# Fitting a minibinder to a cupin protein

A methionine sits between two prolines in a loop of our target, a cupin domain-containing protein from Actinomycetes. That loop and the neighboring strands form the site for an 83-residue helical minibinder. Every structure and outcome here reflects how a computer model sees the interface, and none comes from an experiment.

Target sequence: MHVADIVASPRRRAPMPGGPTAAVLTTAETSEQVAVVHVELSAGAVMPEHDHGASQIVLIPVAGSVELRHDGRVRTLTAGAAAAHIAVGERVGLANPGEEPASLVVVASPPAFARRLESWPPAGTD

Starting binder: QTSYERQAKQADELFSGPQARFLKLFLAEAHGVKKLTAEDKADMKRLYPTVKKAFDAFFGDGSFDNFLEIFREAIRRLRAAHQ

Structure prediction before any mutation:
Amino acid sequence: MHVADIVASPRRRAPMPGGPTAAVLTTAETSEQVAVVHVELSAGAVMPEHDHGASQIVLIPVAGSVELRHDGRVRTLTAGAAAAHIAVGERVGLANPGEEPASLVVVASPPAFARRLESWPPAGTD
Amino acid sequence: QTSYERQAKQADELFSGPQARFLKLFLAEAHGVKKLTAEDKADMKRLYPTVKKAFDAFFGDGSFDNFLEIFREAIRRLRAAHQ
Repeated sequence: MHVADIVASPRRRAPMPGGPTAAVLTTAETSEQVAVVHVELSAGAVMPEHDHGASQIVLIPVAGSVELRHDGRVRTLTAGAAAAHIAVGERVGLANPGEEPASLVVVASPPAFARRLESWPPAGTD
Repeated sequence: QTSYERQAKQADELFSGPQARFLKLFLAEAHGVKKLTAEDKADMKRLYPTVKKAFDAFFGDGSFDNFLEIFREAIRRLRAAHQ
């Protein structure tokens, strides 16, 4: 069993203005099947549409709401109300057009996508 | 610190001077902080290919244009919520 503290975990930021931050909570060292990541989107944060390599992705909002964007379609995911599954090869983006911060738990299977996030620079707290 | 001020600072931290200039002009227009002059628009047009190439090299082909589209809409909606 492995328990990760979100606040204590190292946090990185996507290298773009308004980029989301991510804390990798579990890696392939914990499980060869899944990795868990906590993602935060401040007000106005955006991630362009992207694939996740060989990983499928589960998105579970845990605070606020985010927009999931795919091929010009927009779906709002609200904490306590929805989750999304993203298949291998599907390109999706994220946005938080609201005034309040949003956060999600992200599960990647297999874990390889979490290693991509390690290339992001360390996040500074604003 | 406003969303604009935070994002403009991030542009300066993450990108070279010419690339940061493109992003700061984009952010200023999107947030309604500045109405771009003809010179500003000409600068953005000239700088665009270089910024796009760098961004797409990191995030994948088409990522920069997708980023700009999503960002503009998200900021427009954020501004409407303040009204």

Each step mutates the template, meaning the best binder so far, and is compared with it.

## F67Y

What does one extra hydroxyl do? F67, on the binder's fourth helix, rests against target M16, V46 and P48.

F67Y comes out far ahead in the prediction and becomes the template. Tyrosine keeps those contacts and adds a hydrogen bond to the backbone of target P17, which probably anchors the ring to the loop.

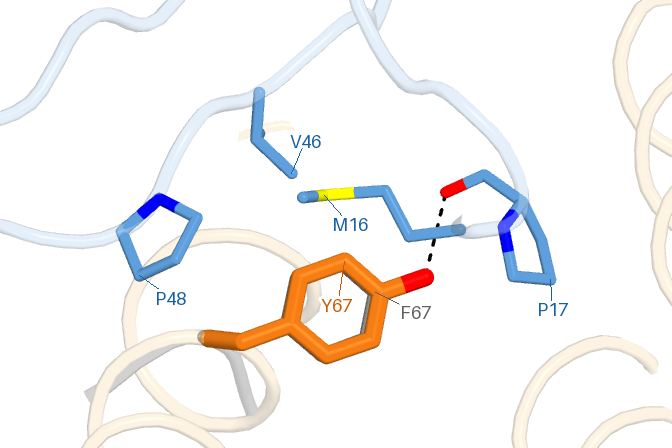
F67Y beside target M16, P17, V46 and P48, with the old side chain gray, the new one orange and target residues blue. In every panel, a dashed line is a polar contact in that particular model; only those that persist from model to model count as bonds in the text.

## N66F and F71W

Is there room for larger rings on helix 4? Binder N66 touches target P48 and hydrogen-bonds to the E49 backbone, while binder F71 meets target P17 and V46.

The pair falls far behind, and the model cannot place the binder with confidence. Losing the hydrogen bond or crowding the interface could each be responsible.

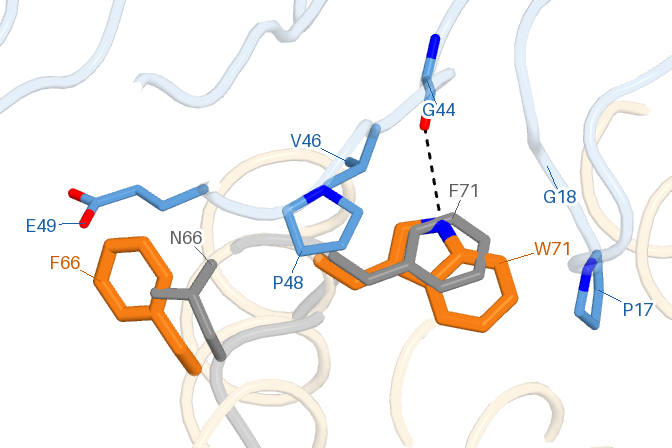
N66F and F71W with target P17, G18, G44, V46, P48 and E49.

## L23Y and A74V

How about enlarging L23, on helix 2, and A74, on helix 4? They touch target P17 and P97, respectively.

Together these mutations are expected to help greatly, and both are carried forward. Y23 stays on target P17, and V74 reaches target G44 and V46 as well as P97. Elsewhere, binder Q7 gains a hydrogen bond to the target's G44 backbone. Valine plausibly fills space that alanine leaves empty, though the credit belongs to the pair.

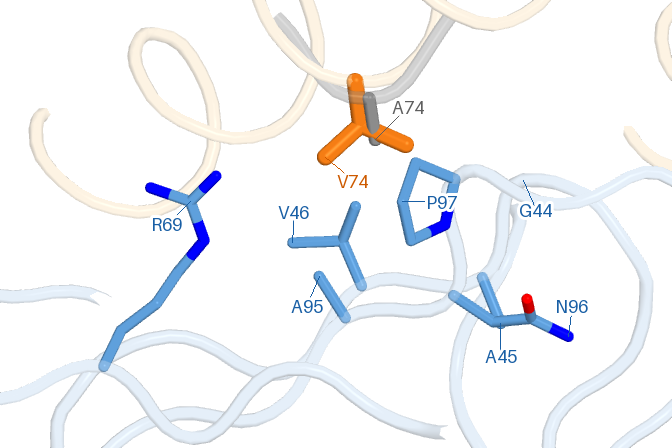
A74V among target G44, V46, R69, A95 and P97.

## F59V and V74A

Can smaller side chains do the same work? F59, on helix 3, lies against target P15, M16 and M47, and binder V74 against target G44, V46 and P97.

This variant lands far behind, with no reliable docking arrangement. Earlier templates dock with alanine at 74, so suspicion falls on the lost ring at 59, although that change is not tested alone.

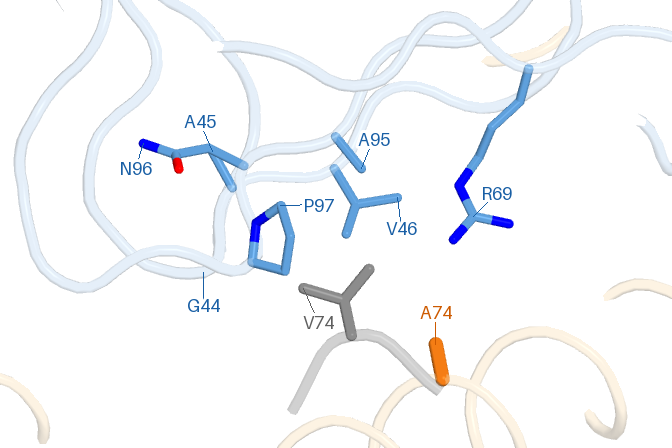
V74A, overlaid on the earlier design's pose, near target G44, V46 and P97.

## R77F

What if a charge gives way to a ring? Binder R77, on helix 4, forms a salt bridge with target E67 and touches P97, but also sits near the target's positive R69.

The prediction is essentially level, so the template keeps arginine. F77 retains the contact with target P97. Removing an attraction and a repulsion together may roughly cancel out.

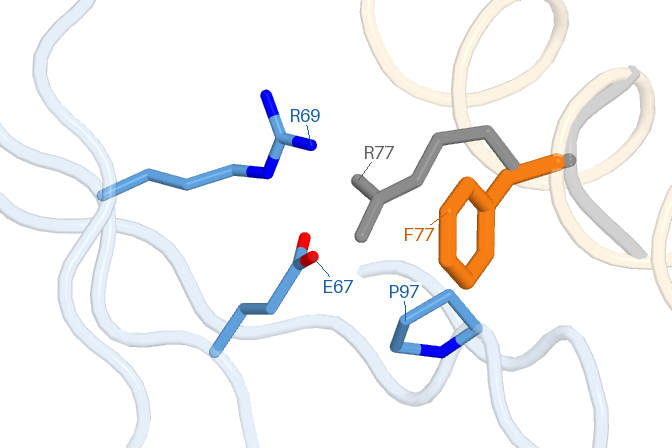
R77F alongside target E67, R69 and P97.

## L27I and I75H

Do a shifted branch and a polar ring matter? L27, on helix 2, contacts target P17, while I75, on helix 4, only grazes target G44.

They make little predicted difference, and neither is kept. I27 still meets target P17, and H75 settles against target G44, hydrogen-bonding to its backbone. That bond may only repay the cost of taking histidine out of water.

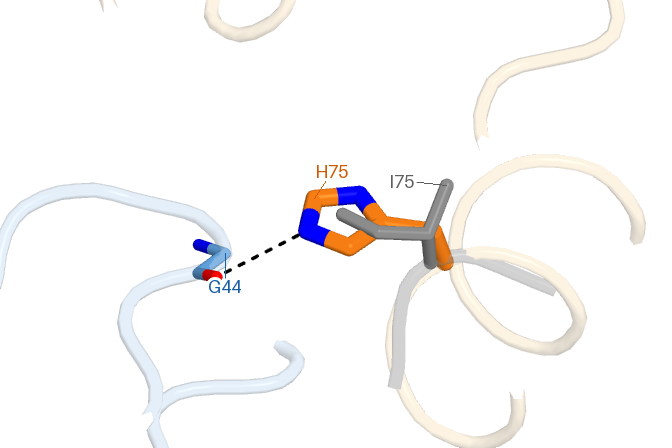
I75H next to target G44.

## Y67V and E73W

What happens when helix 4 loses one ring and gains another? Binder Y67 contacts target M16 and P48 and bonds to the P17 backbone. Binder E73 makes a salt bridge with target R69.

The combination is expected to hurt. V67 touches target V46 and P48 but loses the M16 contact and the hydrogen bond, and W73 hardly reaches target R69. Either mutation could explain the decline.

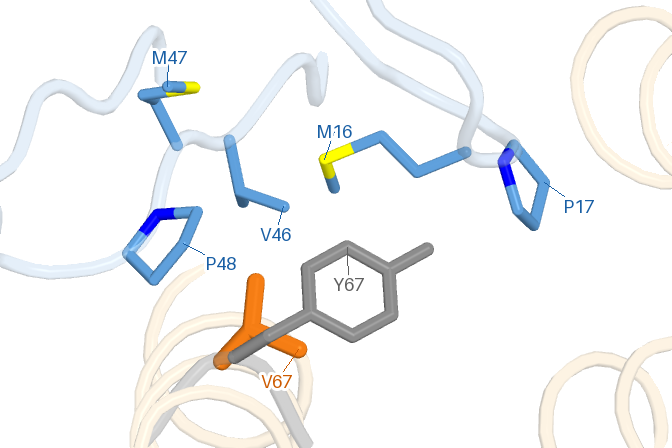
Y67V with target M16, P17, V46, M47 and P48.

## S3V and F58R

How does a greasier helix 1 combine with a new charge on helix 3? Binder S3 just brushes target A43, and binder F58 leans on target P15 and W120.

This pair comes out ahead and joins the template. V3 now rests on target A43. R58 gives up target W120, keeps P15 and hydrogen-bonds to the S119 backbone. The gain could come from the added packing, the new bond or both.

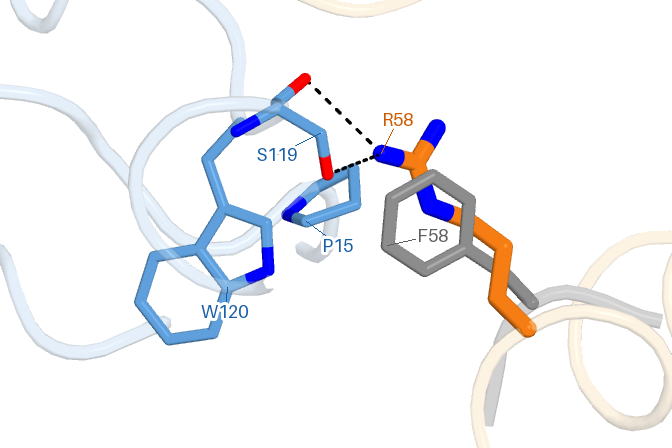
F58R near target P15, W120 and S119.

## A11V and F71Q

Suppose helix 1 gains bulk while a ring on helix 4 becomes an amide? Binder A11 scarcely meets target P17, and binder F71 sits on target V46.

The result is about even, and the template stands. V11 contacts target P17, while Q71 keeps target V46 and bonds to the G44 backbone. These additions may simply offset the lost aromatic surface.

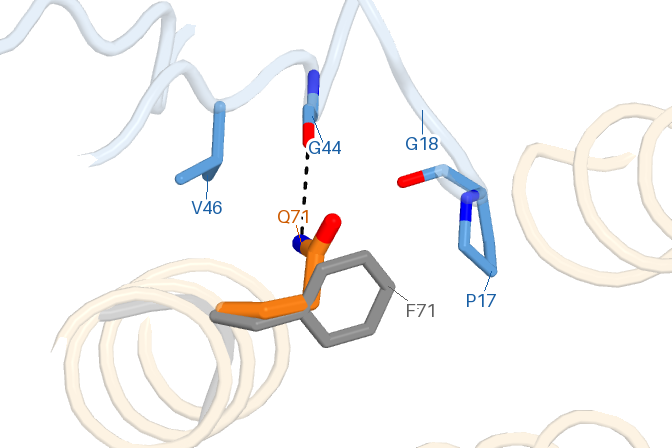
F71Q beside target P17, G18, G44 and V46.

## V74K

Does a positive charge suit binder position 74? Valine there nestles among target G44, V46 and P97, with charged residues nearby.

Lysine comes out behind in the prediction. It touches target V46 and A95 and forms a salt bridge with E67, but leaves G44 and P97 and approaches the target's positive R69. The salt bridge apparently cannot make up for the repulsion and altered fit.

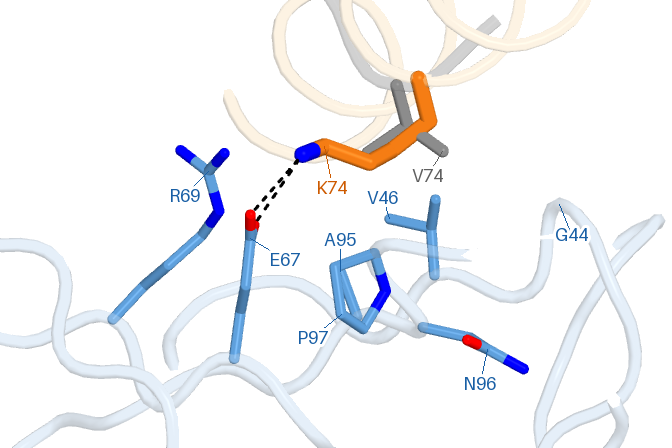
V74K among target G44, V46, E67, R69, A95 and P97.

## F71L and H82T

Are two of helix 4's rings replaceable? Binder F71 contacts target V46, and binder H82 both touches and hydrogen-bonds to target E99.

The prediction hardly moves, and neither mutation is adopted. L71 and T82 keep the same packing partners, though the hydrogen bonds to target E99 and, from binder R58, to target S119 disappear. This suggests that neither bond contributes much.

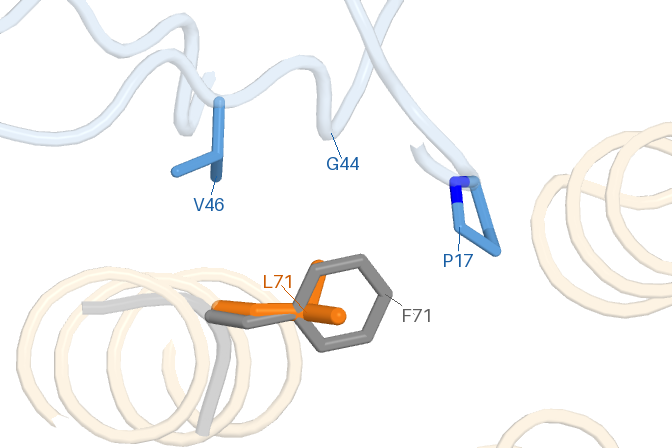
F71L with target P17, G44 and V46.

## V74E and A81Y

What about a negative charge at 74, with a ring farther along helix 4? The template's V74 contacts target G44, V46 and P97, and its A81 skims target E99.

These mutations are expected to hurt. E74 touches target V46, A95 and P97 and pairs with R69, but lies near the target's negative E67. Y81 rests on target E99. The pattern mirrors lysine's, hinting that either charge meets a repelling neighbor here, although A81Y may share the blame.

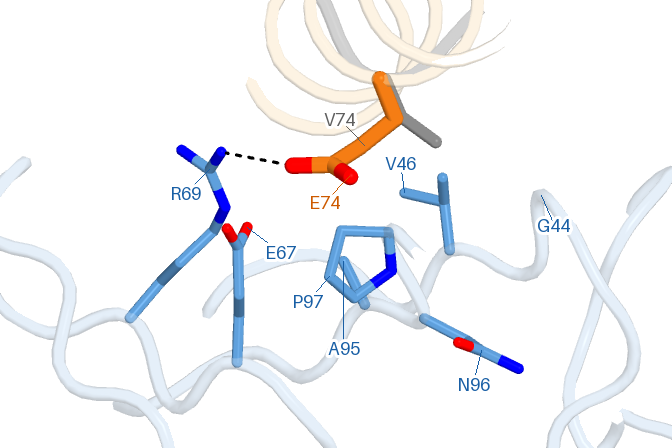
V74E among target G44, V46, E67, R69, A95 and P97.

## F55D and L78A

What follows from making F55 acidic and shortening L78? The first, on helix 3, covers target M16 and P48, and the second, on helix 4, meets target G98 and E99.

The variant trails the template. D55 and A78 make only glancing contact with target P15 and P97, respectively, and binder R58 loses its bond to target S119. Reduced packing at one or both positions is the likely cause.

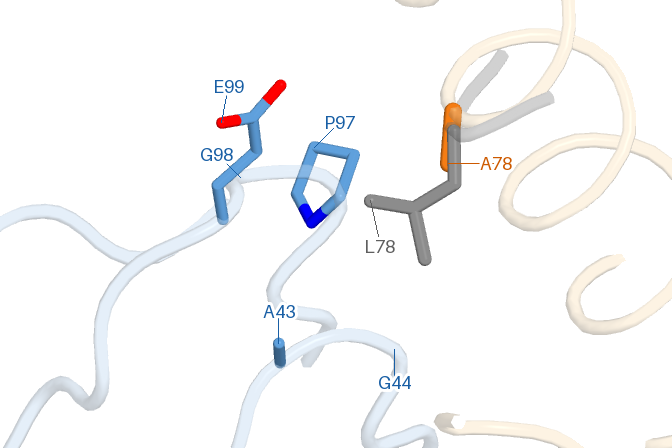
L78A near target P97, G98 and E99.

## F71I

Can a branched side chain stand in for binder F71, which lies on target V46?

F71I is a near tie in the prediction, so phenylalanine stays. Isoleucine holds the same contact, and binder R6 picks up target S42. Covering the target's V46 does not seem to require a ring.

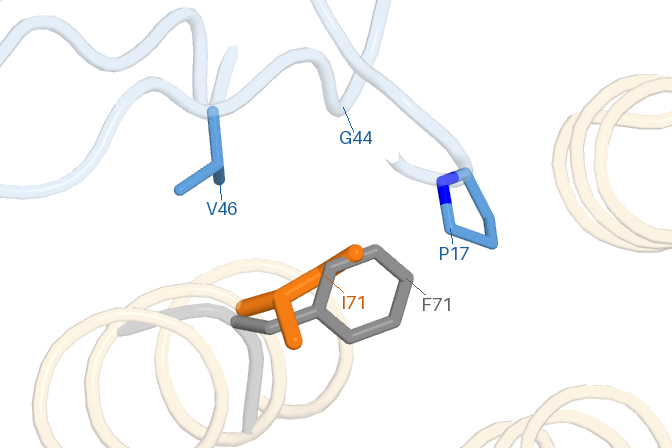
F71I beside target P17, G44 and V46.

## F59D and I75H

How does aspartate at 59 fare alongside histidine at 75? Binder F59 spans target P15, M16 and M47, whereas binder I75 is barely within reach of target G44.

The pair is expected to hurt badly, and no trustworthy pose emerges. Since I75H is tolerated alongside L27I, the likelier cause is F59D, which puts a charge against a nonpolar patch.

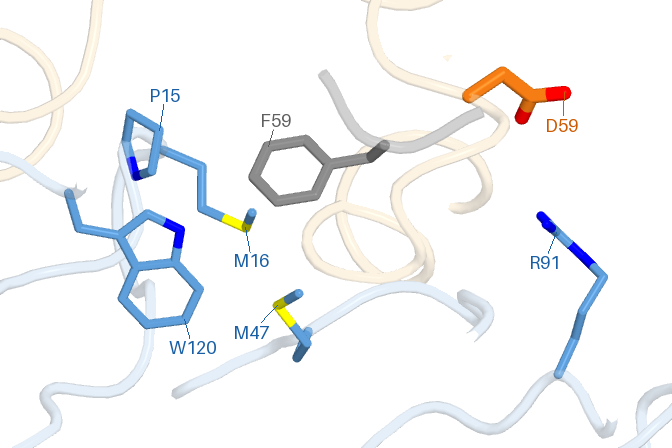
F59D, overlaid on the earlier design's pose, with target P15, M16, M47, R91 and W120.

## Y67Q and F71V

Could glutamine and valine take over from two neighboring rings? Binder Y67 touches target M16, V46 and P48 and bonds to the P17 backbone, and binder F71 also meets target V46.

The prediction puts this variant behind. Q67 keeps target M16 and P48 but loses V46 and the hydrogen bond, while V71 preserves its contact. Given the tolerance for other smaller residues at 71, losing tyrosine is the more probable explanation.

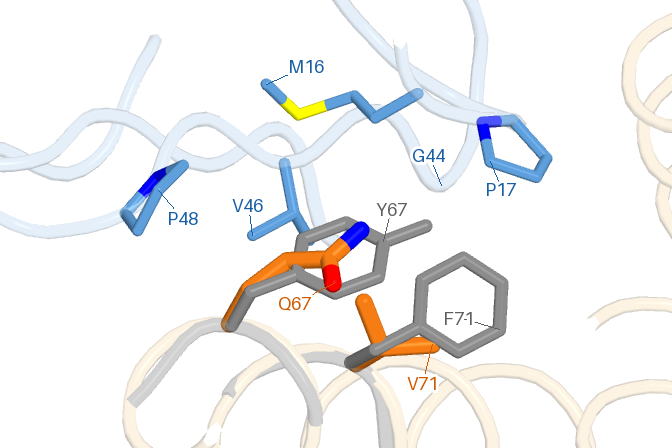
Y67Q and F71V with target M16, P17, G44, V46 and P48.

## What this target wants

The best design of the series carries S3V, L23Y, F58R, F67Y and A74V. It comes out far ahead of the start, with a confidently predicted interface.

Final binder: QTVYERQAKQADELFSGPQARFYKLFLAEAHGVKKLTAEDKADMKRLYPTVKKAFDARFGDGSFDNYLEIFREVIRRLRAAHQ

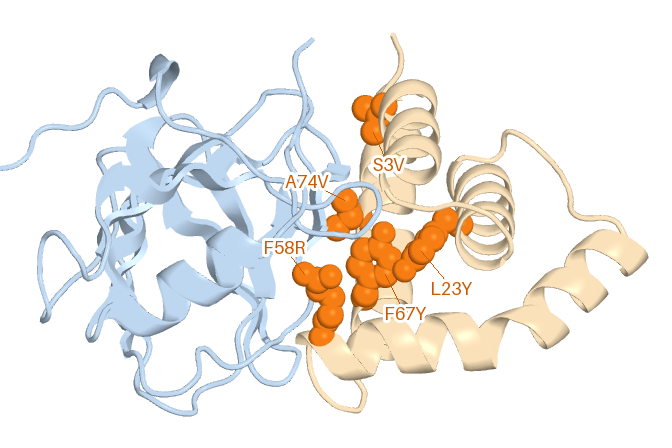
The whole final complex, with the target pale blue, the binder pale orange and side chains that differ from the start as orange spheres.

The predictions favor aromatic side chains around the target's P15, M16 and P17 loop. Tyrosine at binder position 67 has the clearest support, combining packing with a backbone hydrogen bond. Phenylalanines at 59 and 55 also appear to carry the interface, though that evidence comes from paired mutations.

At binder position 74, the model prefers compact, uncharged valine against target G44, V46 and P97. Binder Y23 is favored together with that valine, as is V3 together with R58. Keeping binder N66, E73 and L78 is prudent, since each is replaced only in a pair that falls behind.

Binder position 71 accepts leucine, isoleucine or glutamine, and positions 11, 27, 75, 77 and 82 also show some freedom. The predictions argue against shrinking the rings at 59 and 67, putting aspartate at 55 or 59, enlarging 66 and 71 together, or placing a charge at 74, even one that makes a salt bridge.